# Side-chain recognition at a helical surface of SdhE

The surface that this binder covers on SdhE, an FAD assembly factor from Gammaproteobacteria, is built mostly from helices. Valine, isoleucine, tryptophan and cysteine side chains form a nonpolar patch, with glutamate, arginine and lysine alongside.

Target sequence: MSERLKKGYLQWRCRRGTKELDVILIRFMDNHYEQMSDDELLDFDRLLDNQDTLLWDWFCGHLVPENKNDKHLVHKINPKLADKV

Starting minibinder, 66 residues: PTQLERDLQQVIDHIRDMDLSPRVRRRAIARVRRFARENVGKIDIIDLLIDSVASVRALRAAEANQ

The binder's third helix lays I45, I46, L49, I50 and V53 across target residues E20, V23, I24, W56, C60, I77 and N78. From its first helix, D7, Q10 and H14 reach the target's K19, E20, V23 and R27, while binder residues K42, D44 and D47 gather around target K80.

All structures and all gains or losses in binding described here are computed predictions, untested by experiment. Each design is made from the baseline, the best design up to that point, and compared with it.

## Q10I

Q10, in the first helix, rests against target V23 and hydrogen-bonds to target R27. With isoleucine in its place, predicted affinity increases, and Q10I enters the baseline. I10 only grazes those residues, so the contacts do not explain the gain.

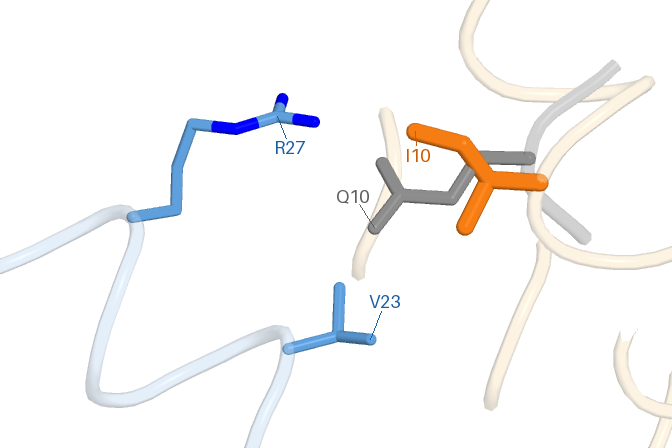
Q10I beside target V23 and R27, with the old side chain in gray, the new one in orange and target residues in blue. Only one of the repeated predictions is pictured each time, with dashes for its possible hydrogen bonds; some don't hold up in repeat predictions, and the text doesn't count them.

## D44P and L49K

Loop residue D44 forms a salt bridge with target K80, and L49 lies against target E20, V23 and I24. Substituting proline and lysine sharply decreases predicted affinity. The binder can no longer be placed reliably. Burying a charge among nonpolar residues is a plausible cause, though proline also removes an acid and may distort the loop.

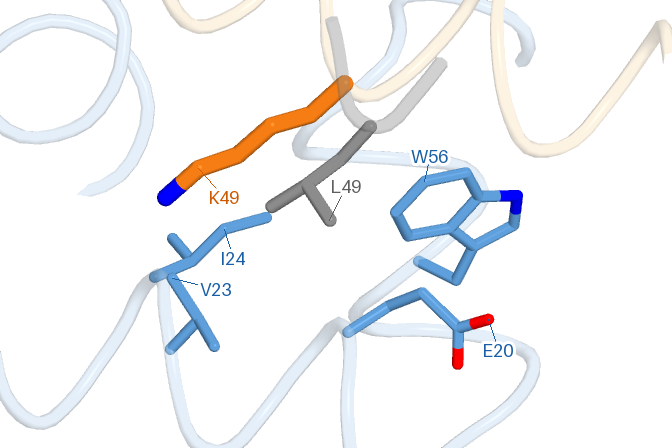
L49K laid onto the earlier design's pose, with target E20, V23, I24 and W56.

## I46T and S52M

In the third helix, I46 contacts target I24, I77 and N78, whereas S52 has no lasting partner. Predicted affinity increases with this pair, and both substitutions are carried forward. The smaller T46 keeps I24 and N78, and M52 reaches target E20. Methionine's length may extend the interface, but either change could be responsible.

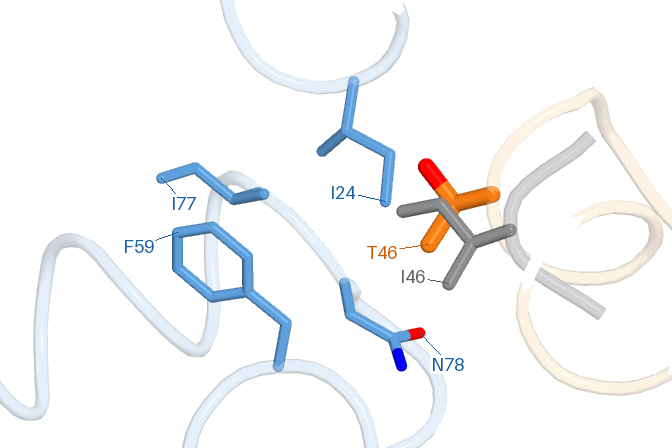
I46T among target I24, F59, I77 and N78.

## H14R

H14 sits against target K19 and E20 and hydrogen-bonds to the latter. Arginine here brings a large decrease in predicted affinity. R14 touches both residues without the hydrogen bond, and target R27 trades its salt bridge with binder D7 for one with D44. A long, positive side chain beside K19 may push the binder out of position.

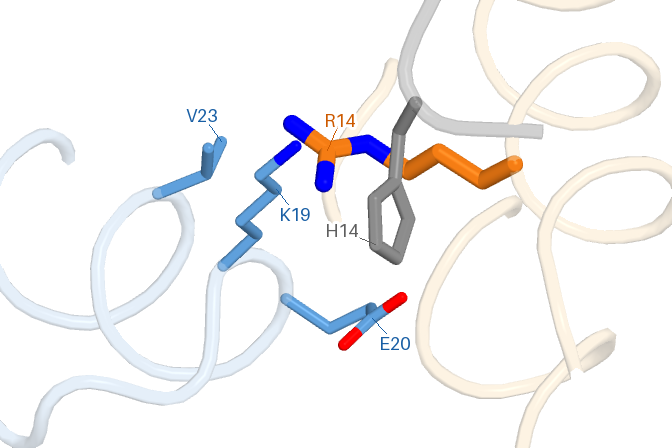
H14R with target K19, E20 and V23.

## I10V and I43L

Both isoleucines are peripheral: I10 brushes target R27, and I43, in the loop, brushes target K80. Predicted affinity falls steeply when they become valine and leucine. Neither new residue holds a target contact. Such faint contacts hardly explain the loss, which might instead reflect altered packing within the binder.

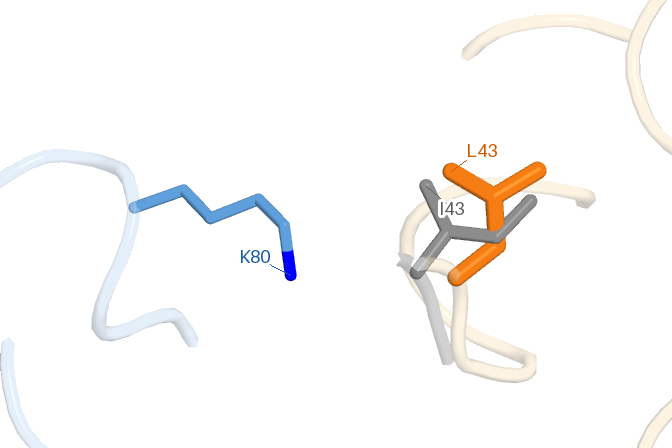
I43L near target K80.

## H14R and V53I

This design replaces H14, the hydrogen-bond partner of target E20, together with V53, which lies against target E20 and W56. The result is much lower predicted affinity. I53 keeps valine's partners, but R14 only skims target K19, E20 and V23, and binder D7 loses its salt bridge. Arginine's earlier effect suggests that it could be enough to cause the drop.

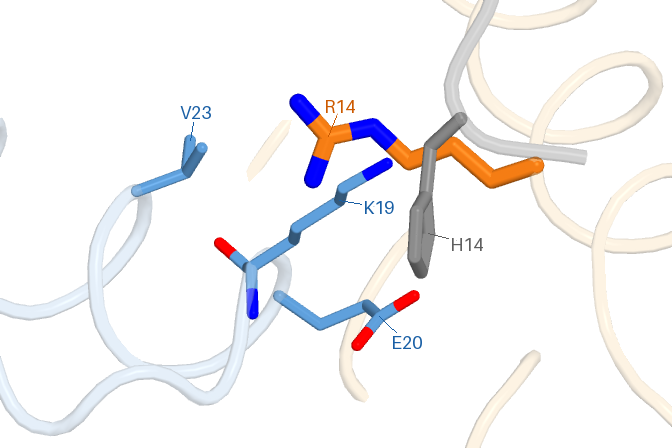
The H14R substitution of this pair, with target K19, E20 and V23.

## K42E and D51F

K42 hydrogen-bonds to target K80 through its backbone, and D51, in the third helix, makes no persistent target contact. Together the substitutions increase predicted affinity and join the baseline. E42 keeps the backbone bond and F51 finds no partner, so the contacts leave the gain unexplained. Removing a positive charge near K80, or stabilizing the binder itself, might contribute.

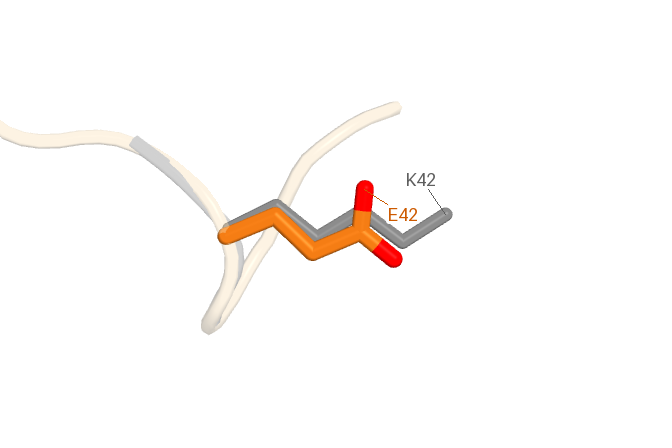
K42E, with no target residue close enough to be drawn.

## I45Q

In the baseline, I45 leans on target V23 and R27. Glutamine at this position greatly decreases predicted affinity. Q45 retains R27 but loses V23, and farther along the helix I50 parts from target W56. A polar amide is probably a poor match for the methyl groups of V23.

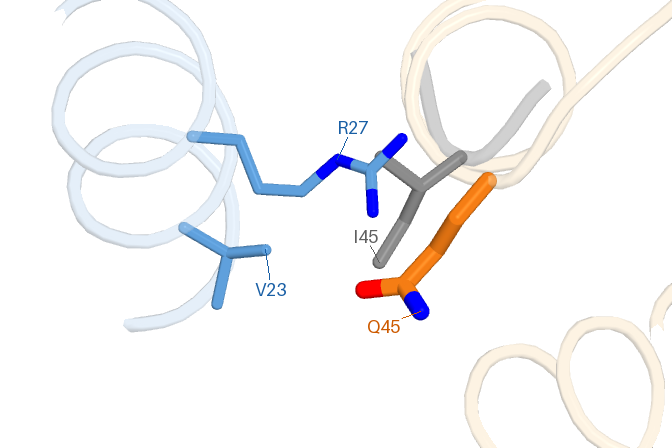
I45Q beside target V23 and R27.

## H14I

Isoleucine now replaces the histidine that contacts target K19 and hydrogen-bonds to target E20. Predicted affinity is essentially unchanged, and the baseline keeps H14. I14 touches K19 alone, while binder D17 gains a salt bridge to that lysine, perhaps in compensation. The hydrogen bond thus appears dispensable, which points to charge or length as arginine's problem.

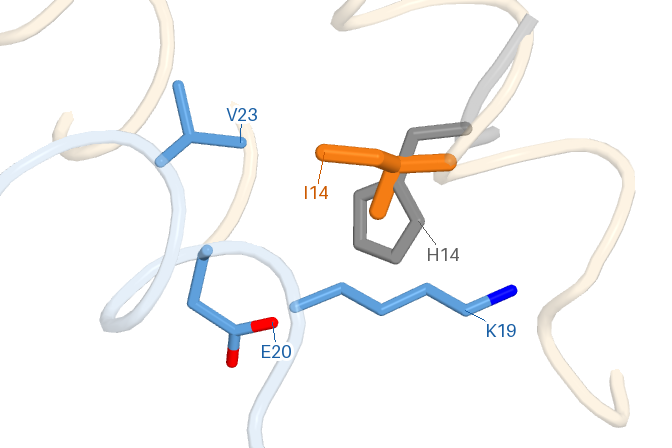
H14I with target K19, E20 and V23.

## E42Q

E42 meets target K80 through a backbone hydrogen bond. Changing it to glutamine leaves predicted affinity about level, so E42 stays. Q42 makes the same bond, suggesting that a negative charge is unnecessary here.

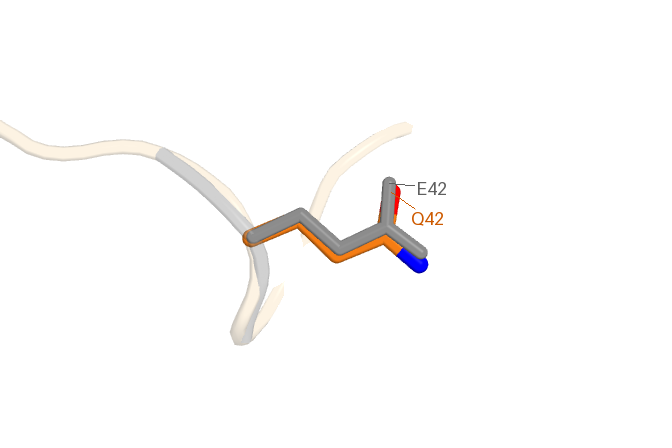
E42Q, with no target residue near enough to show.

## D7E and V53K

D7 forms a salt bridge with target R27, and V53 contacts target E20 and W56. A large decrease in predicted affinity follows the double substitution. E7 and K53 keep those partners, although binder T46 loses target I24. Lysine may be too long and polar for the space beside W56, but the effect of D7E cannot be separated.

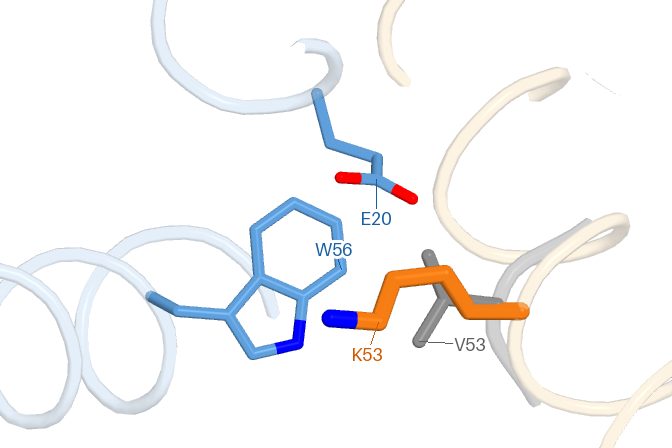
V53K next to target E20 and W56.

## L49M and I50S

These neighbors lie mid-interface, L49 on target E20, V23 and I24, and I50 on target W56 and C60. With methionine and serine, predicted affinity drops far below the baseline. No dependable binding arrangement emerges. Serine probably leaves nonpolar surface uncovered, and flexible methionine may fit less snugly than leucine.

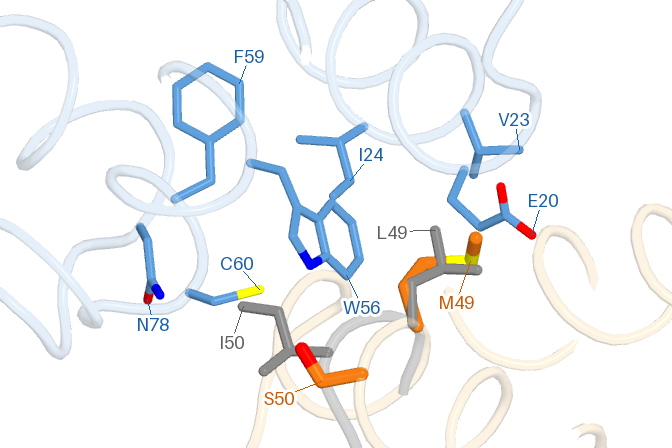
L49M and I50S with target E20, V23, I24, W56, F59, C60 and N78.

## D7L and M18L

D7 pairs with the positive charge of target R27, while loop residue M18 lightly touches target E20. Making both leucine decreases predicted affinity sharply. L18 keeps its faint contact, but L7 has none, and R27 turns to binder D44 and T46. The lost salt bridge seems the likelier cause, though it is not tested alone.

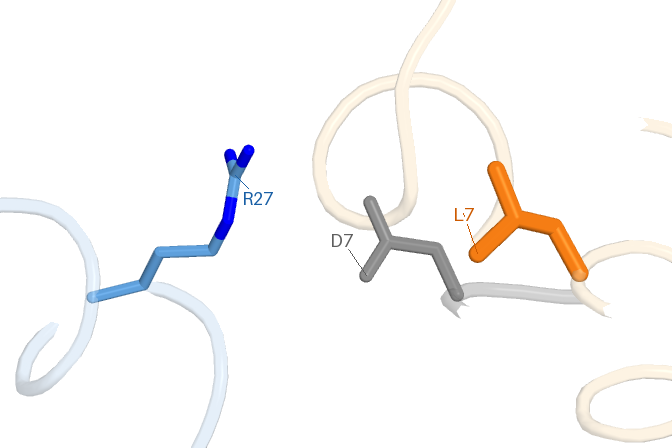
D7L beside target R27.

## I10V and V53M

I10 makes glancing contact with target R27, and V53 rests on target E20 and W56. The design carrying valine and methionine has far lower predicted affinity. V10 loses touch with the target, M53 keeps only W56, and binder I50 slips off that tryptophan. The helix may be displaced, at a cost that a new salt bridge from binder R57 to target D57 does not repay.

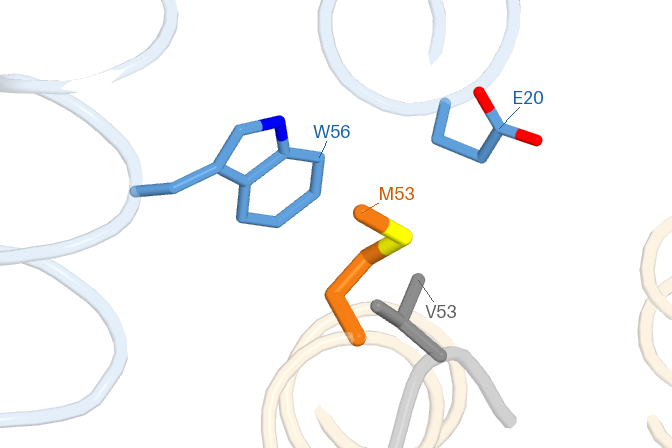
V53M with target E20 and W56.

## I50T and V53I

I50 and V53 both touch target W56, with I50 also covering target C60 and V53 meeting target E20. Predicted affinity decreases greatly on substituting them. The binder's position becomes uncertain. Threonine offers less nonpolar surface and isoleucine adds bulk one turn away, which together may spoil the fit around the tryptophan.

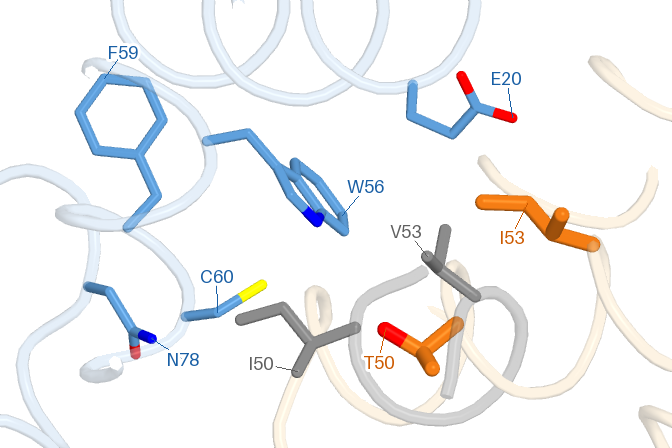
I50T and V53I with target E20, W56, F59, C60 and N78.

## V53I

Alone, this substitution adds a single methylene group to the valine lying against target E20 and W56. It causes a steep decrease in predicted affinity. I53 has the same partners, but binder D7, I45 and T46 lose target R27, V23 and N78, respectively. The site seems tight enough for a little extra bulk to shift the whole binder.

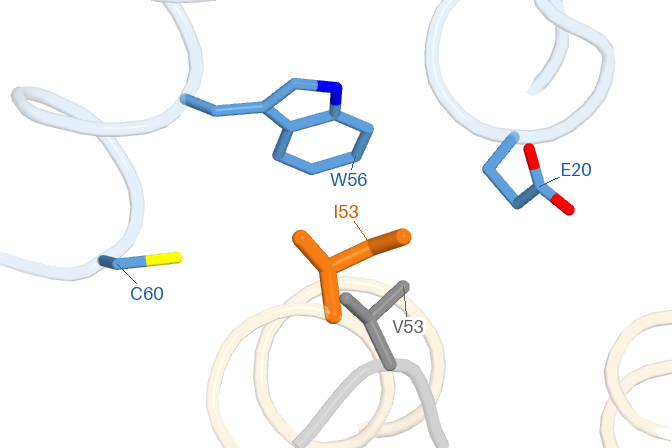
V53I beside target E20, W56 and C60.

## A54E

A54, in the third helix, has no regular contact with SdhE. Glutamate makes no appreciable difference to predicted affinity and is not retained. E54 just reaches target H62 and probably remains largely exposed to solvent.

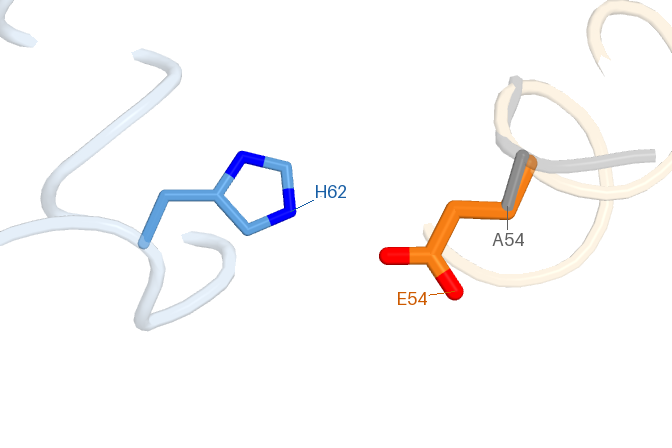
A54E near target H62.

## The resulting binder

The best design combines Q10I, K42E, I46T, D51F and S52M. Its predicted affinity is far higher than that of the starting binder, and its interface is modelled with confidence.

Sequence: PTQLERDLQIVIDHIRDMDLSPRVRRRAIARVRRFARENVGEIDITDLLIFMVASVRALRAAEANQ

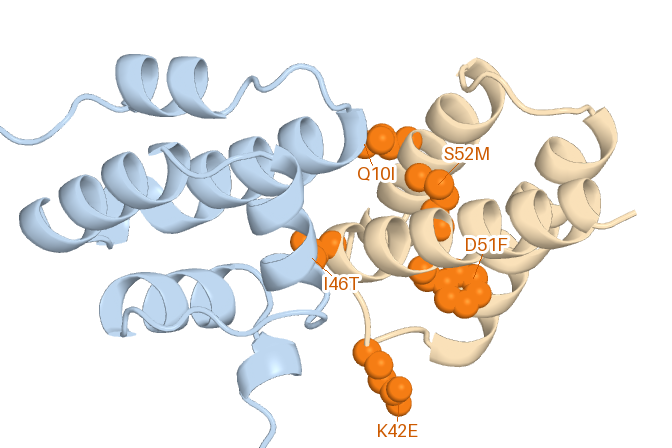
The whole complex, with SdhE in pale blue, the binder in pale orange and side chains that differ from the start as orange spheres.

## What SdhE asks of a binder

The predictions favor a closely fitted nonpolar face on the binder's third helix: I45 and L49 over the target's V23 and I24 region, and I50 and V53 against target W56. They disfavor glutamine at 45 and even the small enlargement to isoleucine at 53. Designs with polar or charged residues at 49 or 50 also fare badly, although each carries a second substitution. Position 46 accepts threonine, at least alongside M52.

Around this core, the favored designs keep salt bridges from D7 to target R27 and from D47 to target K80. The first disappears in many designs with much lower predicted affinity, which argues for preserving aspartate at 7. Position 14 accepts histidine or isoleucine, with arginine best avoided, while position 42 bonds through its backbone and takes glutamate or glutamine about equally well.

The predictions also favor I10 and, in combination with E42, F51, despite their having little or no contact with the target. Peripheral positions therefore deserve exploration, while the shape of the nonpolar core is best conserved.